# Substitutions in a nanobody against a Microbacterium SnoaL-like protein

The target was a SnoaL-like protein from Microbacterium: MTAPSPLDRLLAIEQLRDLQARLCRLASARDWPAVEELFLPDGRFRAFGADGALTCFADGPGIGQAIDRALGAGTLIVRAFGEEFDVLSDSRAEARSSVEDLLFVGDRERVLHGFGWLSVAYRRDGGHWRIRSAEFTRIAREQR

The starting nanobody, numbered sequentially along its chain: EVQLVESGGGLVQAGGSLRLSCVASGITIGDNAIAWYRQPPGNERDWVATILNDETYYADSVKGRFTVSRDNAKNTLYLQMNSLEPEDTATYYCWDNNEVIWGQGTLVTVSS

Predicted complex (target, then binder):
Amino acid sequence: MTAPSPLDRLLAIEQLRDLQARLCRLASARDWPAVEELFLPDGRFRAFGADGALTCFADGPGIGQAIDRALGAGTLIVRAFGEEFDVLSDSRAEARSSVEDLLFVGDRERVLHGFGWLSVAYRRDGGHWRIRSAEFTRIAREQR
Amino acid sequence: EVQLVESGGGLVQAGGSLRLSCVASGITIGDNAIAWYRQPPGNERDWVATILNDETYYADSVKGRFTVSRDNAKNTLYLQMNSLEPEDTATYYCWDNNEVIWGQGTLVTVSS
């Protein structure tokens, strides 16, 4: 496994940054079919509470449904910040980012406001980067 | 109809071992994430360990001492507790996140 050229690395990072932006937008829209298309068919998702307990999990095409069920009803706002990308090869990359998430019931009642880490492993297949695994780790939350 | 039943608790000296069991009925444990929690006397329930397929997760306070496992043929979850300390004294509960149910608990008392 050889390291990518500086130009290939920069191009990969721009593609991954776009993918991360789409992930946040589509998740906030609760467009789970579109979110699932960002994952490999055998991709996986895991979420952990601040104490380390597993709070959400899925493998393969059920990722959107699992997240939707764990969130419950409401309007989701999720934002990722401070991405650190590591392009390991022409087909493998990883990222870590900070996440802020909010959930509202109706248009006025914020029922969750929280922060966490998101760690993502990516694979490139057929010229397209997709998510192999995503792990969310809760740092803190305020819940009403 | 869905039920989790814990057993195997008891009195043990510090440094000893116990193995807890959680027998499930009405659900198949191989399809779910199943966890152990514990409630020390006068305190809130704390997460202890979770198993999902081949994946196991442990609270920092029990890492290296406790091992969670399952026997799908018996629809049973286990918690092997070694090097027990008085701070491990608690009622231990089995939890199924999918059905949002608890077992009735089994008491573990670790004496000095």

All structures and binding effects were computed, not measured.

## Step 1: A33->D, Y57->K and N98->D

The binder carrying A33->D, Y57->K and N98->D was predicted to lose a great deal of affinity. Originally, A33 in CDR1 rested against target F57, Y57 in CDR2 lay against target F48, and N98 in CDR3 grazed target R69. The variant could not be placed reliably on the target. Putting charges beside two phenylalanines was a plausible cause, though no single substitution could be blamed. The starting design remained the current lead.

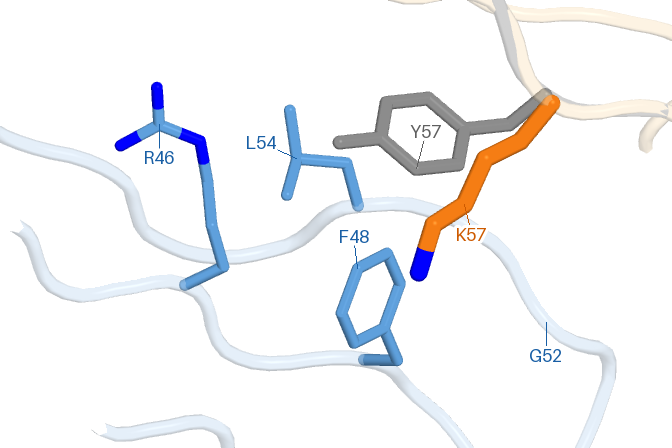
Y57->K overlaid on the earlier pose near target R46, F48, G52 and L54, with the old side chain gray, the new one orange and the target blue. Each close-up shows one of several predicted models, with close polar atoms joined by dashes; the text follows the consensus of the predictions, so the two can differ.

## Step 2: N32->I

N32->I appeared to have essentially no effect on predicted binding. The asparagine had only brushed target F57, and isoleucine made no lasting contact, so the added hydrophobic surface probably had nothing to bury against. It was not kept.

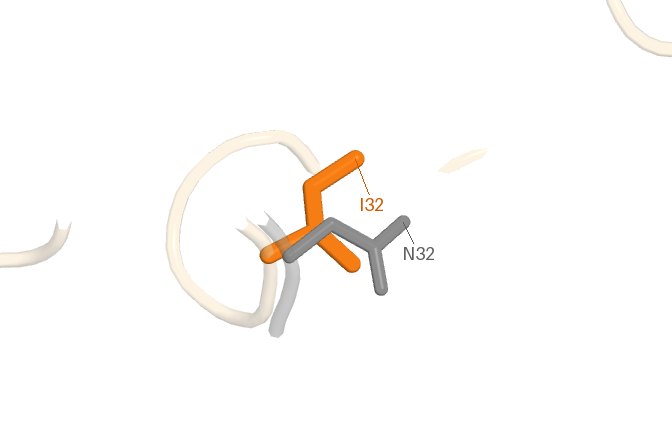
N32->I, with no target residue close enough to be drawn.

## Step 3: A33->Y, L52->E and Y57->M

Together, A33->Y, L52->E and Y57->M made predicted binding much weaker and were discarded. In the current lead, L52 sat against target R46, L54 and F57, while binder A33 and Y57 met target F57 and F48, respectively. No trustworthy bound structure emerged for the variant. Crowding at 33, a charge facing hydrophobic residues at 52 and the lost ring at 57 could each have contributed.

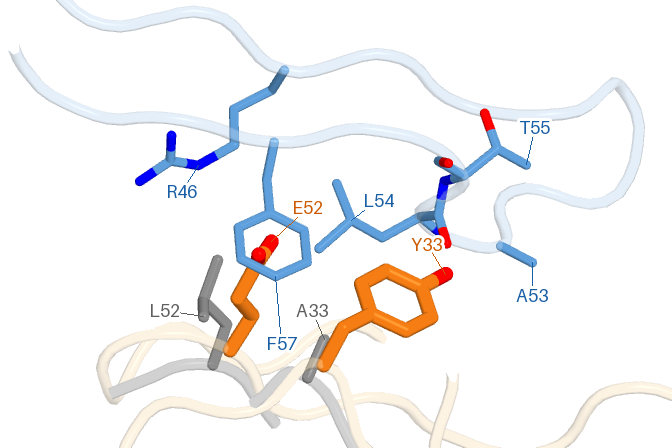
A33->Y and L52->E overlaid on the earlier pose, near target R46, L54, T55 and F57.

## Step 4: N97->L

The computed binding call for N97->L was a gain. Asparagine at this CDR3 position had hardly reached target T55, whereas leucine settled against target L54, T55 and F57. A less polar side chain that sat snugly on this stretch of the target probably suited it better than an amide. This variant became the current lead.

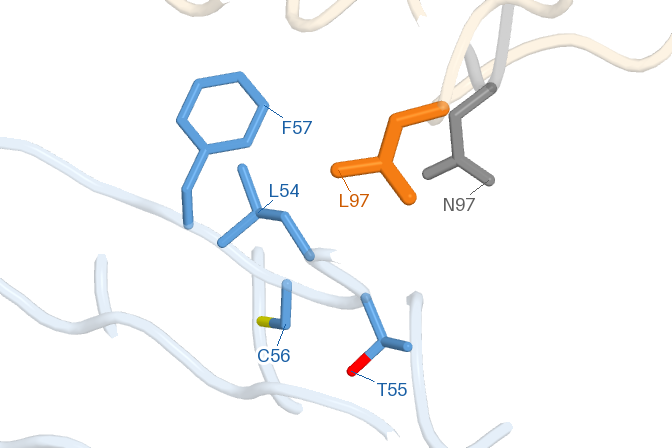
N97->L beside target L54, T55, C56 and F57.

## Step 5: G30->E, D31->G and V100->K

The variant with G30->E, D31->G and V100->K gained predicted affinity. Binder positions 30 and 100 had no stable target contact before or after, and position 31 still only skimmed target F57. Elsewhere, binder L52 lost its contact with target R46. The contacts did not explain the gain, and no one substitution could be credited. All three joined L97 in the current lead.

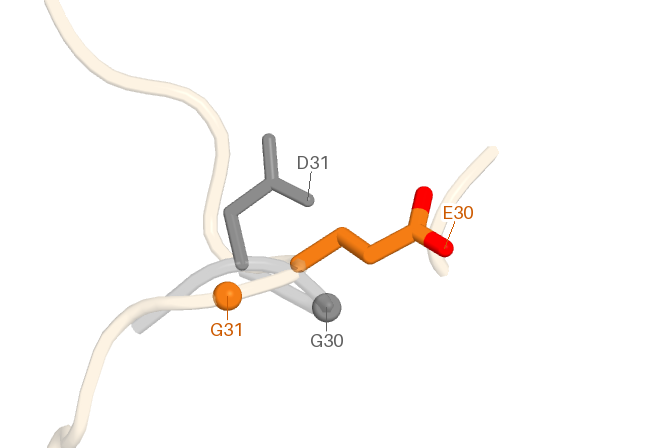
D31->G and G30->E, with no target residue near enough to show.

## Step 6: E55->Y

E55->Y appeared to impair binding in the model and was dropped. Binder E55 in CDR2 had formed salt bridges with target R44 and R46, while tyrosine offered only a hydrogen bond to R44. A neutral hydroxyl was presumably a poor replacement for a carboxylate facing positively charged arginines.

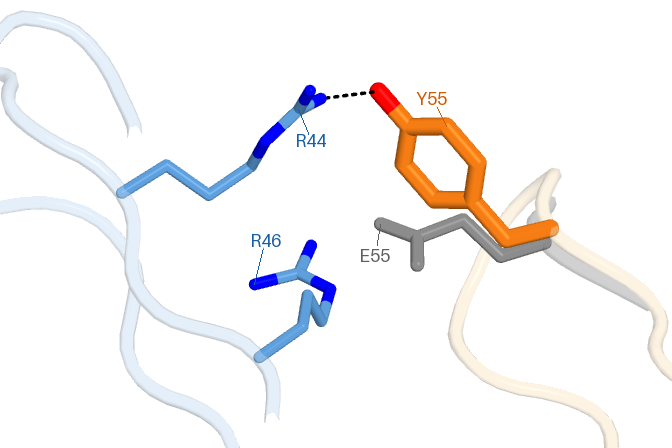
E55->Y beside target R44 and R46.

## Step 7: N32->H

N32->H made predicted binding little different. Histidine brushed target F57 just as asparagine had, and binder L52 regained its contact with target R46 without evident benefit. As with isoleucine, position 32 seemed too peripheral to matter much, and the current lead kept N32.

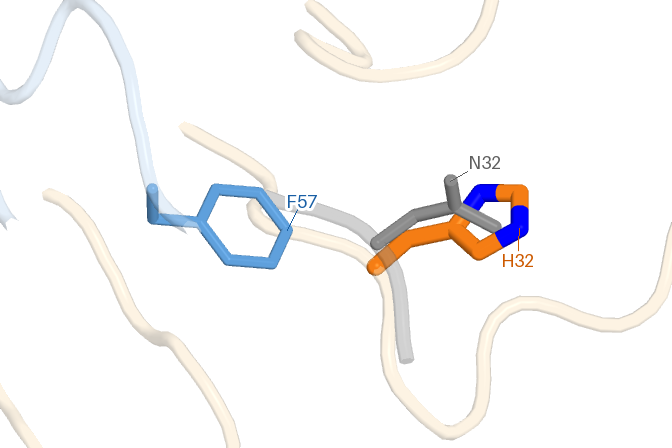
N32->H near target F57.

## Step 8: G31->M, A33->V and L52->Q

For G31->M, A33->V and L52->Q together, the prediction was a large loss of binding. M31 gave up glycine's faint contact with target F57, while V33 reached target L54 as well as F57. Q52 kept leucine's contacts with both and added a hydrogen bond to target R46, but binder L97 lost touch with target L54. Extra bulk at 33 or a polar amide on the hydrophobic patch may have outweighed the new contacts. None was carried forward.

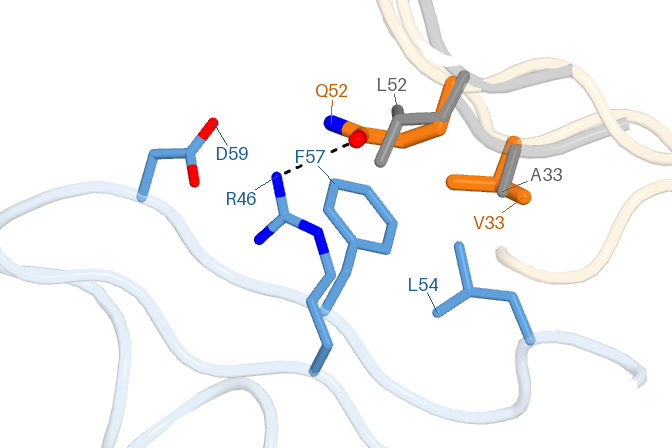
L52->Q and A33->V with target R46, L54, F57 and D59.

## Step 9: A33->I, L52->V and L97->F

The A33->I, L52->V and L97->F variant lost much of its predicted affinity and was set aside. I33 extended alanine's contact with target F57 to L54 and C56, V52 still met target L54 and F57, and binder Y57 picked up target L54. F97, however, retained only target T55. Since all three replacements were hydrophobic, the problem was more likely shape than polarity.

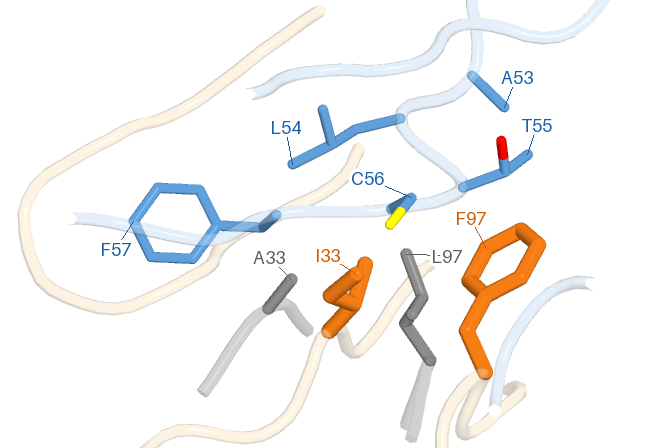
L97->F and A33->I with target A53, L54, T55, C56 and F57.

## Step 10: L97->K

L97->K appeared to impair modelled binding severely. Lysine still lay against target T55 and hydrogen-bonded to its backbone, but no longer met target L54 or F57. That bond probably could not repay the cost of stripping water from a charged group beside a hydrophobic patch. L97 stayed.

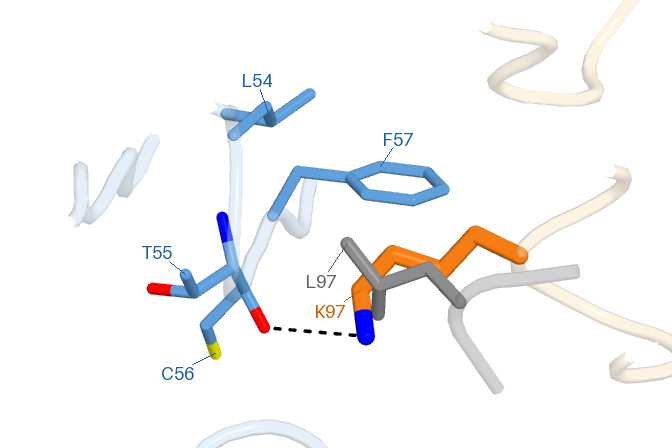
L97->K beside target L54, T55, C56 and F57.

## Step 11: N98->Y

N98->Y left predicted binding about the same. In the current lead, N98 rested on target F57. Tyrosine instead leaned on target R69, with which it also shared a backbone hydrogen bond. The exchange of partners seemed roughly even, and N98 was retained.

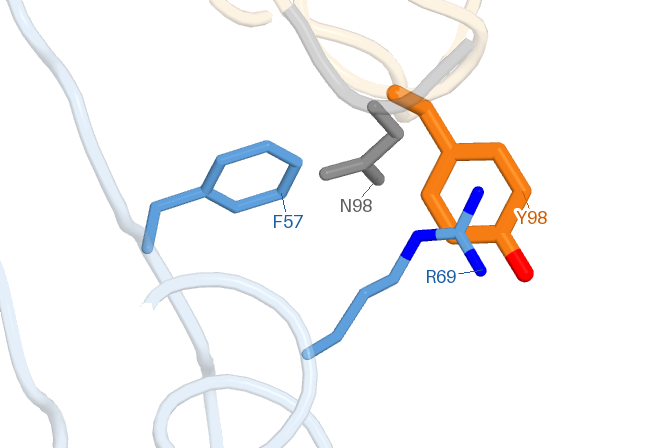
N98->Y with target F57 and R69.

## Step 12: K100->Q

The computed call for K100->Q was no real change in binding. Neither side chain made sustained contact with the target, and the result suggested that the positive charge introduced in step 5 was dispensable. The current lead kept K100.

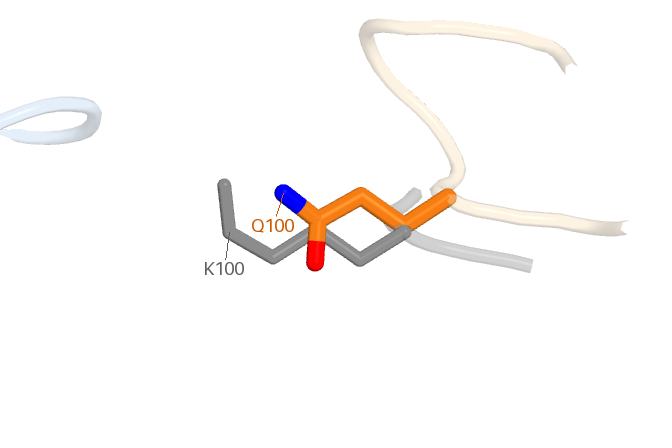
K100->Q, with no target residue within drawing range.

## Step 13: L97->T

The L97->T variant was predicted to roughly keep its affinity. Threonine held on to target T55 but gave up target L54 and F57, so leucine's longer reach was apparently not essential. Taken with the asparagine and lysine results, this suggested that position 97 mainly needed an uncharged side chain seated firmly on T55. The current lead was unchanged.

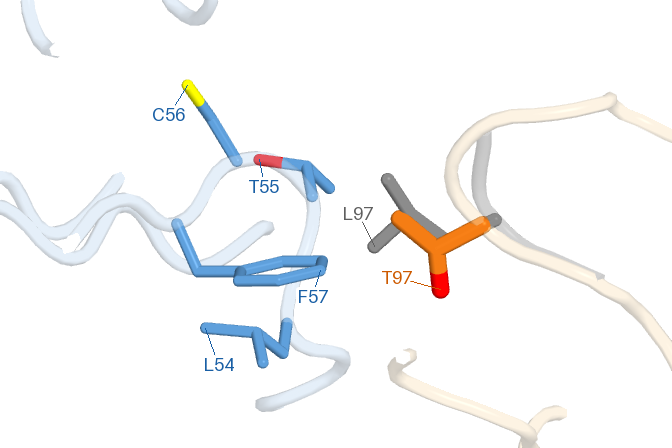
L97->T beside target L54, T55, C56 and F57.

## Step 14: L52->P

L52->P appeared to weaken predicted binding and was not adopted. Proline kept leucine's contacts with target L54 and F57, but binder L97 came away from target F57. Proline restricts the backbone and lacks an amide hydrogen, so it may have altered CDR2 enough to shift how the binder sat.

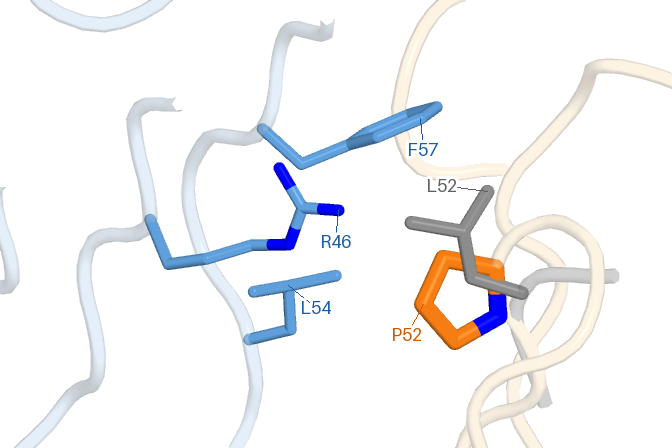
L52->P with target R46, L54 and F57.

## Step 15: T50->Y, E55->W and Y57->L

Combining T50->Y, E55->W and Y57->L made computed binding far weaker. Before, binder T50 had touched target L54, E55 had paired with target R44 and R46, and Y57 had covered target F48. The variant had no dependable binding orientation and was rejected. Losing the carboxylate probably hurt, as in step 6, and the added bulk at 50 and missing ring at 57 may have compounded it.

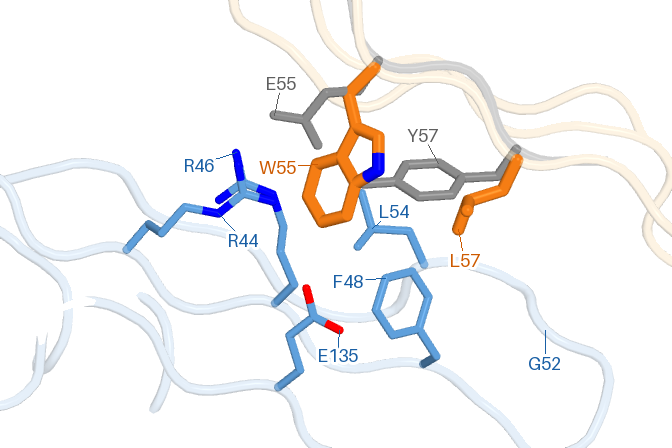
E55->W and Y57->L overlaid on the earlier pose, near target R44, R46, F48 and L54.

## Step 16: L52->Y, Y57->K and N98->E

The predicted binding call for L52->Y, Y57->K and N98->E was a heavy loss. Y52 added target R46 to leucine's partners, L54 and F57. K57 stayed on target F48 and reached target G52, while E98 loosened its hold on target F57, merely grazing it and R69. Lysine was plausibly a poor partner for the F48 ring, but as in step 1 its effect was not isolated. The current lead stood.

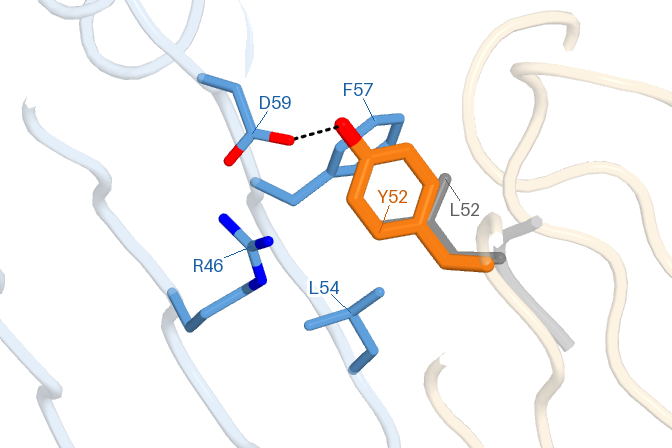
L52->Y with target R46, L54, F57 and D59.

## Step 17: A33->M, T50->V and N98->Y

The variant with A33->M, T50->V and N98->Y was predicted to lose affinity sharply and was not kept. Binder A33 and N98 had rested on target F57, and T50 on target L54, but the new complex was too uncertain to assign contacts. Because N98->Y alone had been neutral, suspicion fell on methionine's bulk or the loss of threonine's hydroxyl.

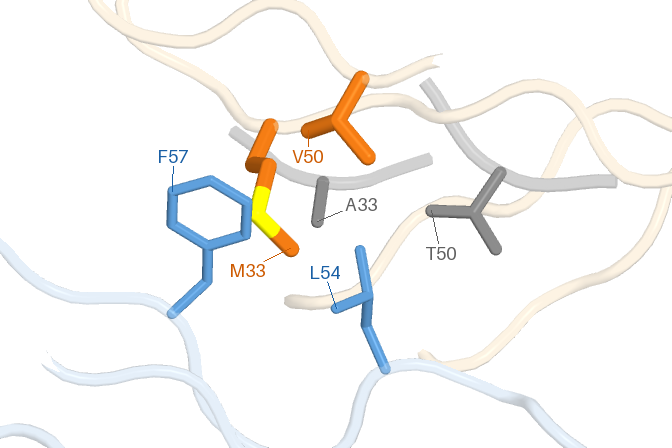
A33->M and T50->V near target L54 and F57.

## The final design and what the target wants

The best design came from step 5 and carried G30->E, D31->G, N97->L and V100->K: EVQLVESGGGLVQAGGSLRLSCVASGITIEGNAIAWYRQPPGNERDWVATILNDETYYADSVKGRFTVSRDNAKNTLYLQMNSLEPEDTATYYCWDLNEKIWGQGTLVTVSS

It was predicted to bind far better than the starting nanobody, with a confidently modelled interface.

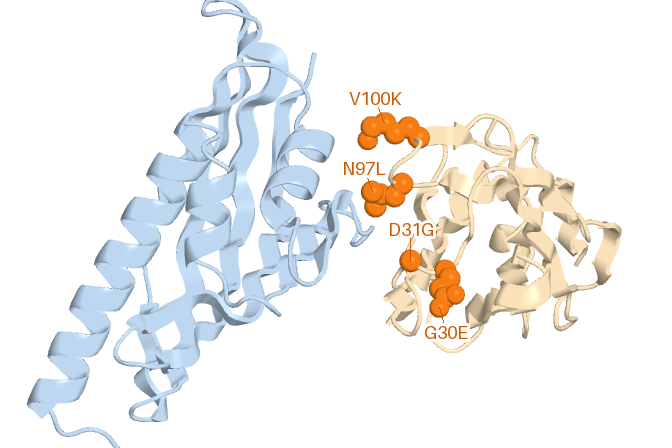
The final complex, with the target pale blue, the binder pale orange and side chains that differ from the start as orange spheres.

The predictions favored a binder that covered target L54, T55 and F57 with modest-sized, uncharged side chains and met target R44 and R46 with an acidic one. Single substitutions gave the firmest evidence, supporting glutamate over tyrosine at binder position 55, leucine over proline at 52, and leucine or threonine at 97, where asparagine did worse and lysine far worse.

The rest of the modelled interface placed binder A33 and N98 on target F57, T50 on target L54, Y57 on target F48, and the untested framework W47 on the target's D51–A53 loop. A small residue at 33, threonine at 50 and an aromatic at 57 looked safest, although these were only changed in combinations. Binder positions 32, 98 and 100 tolerated the single substitutions tried. Overall, the predictions argued against adding charge or bulk over the hydrophobic patch, even where doing so created new contacts.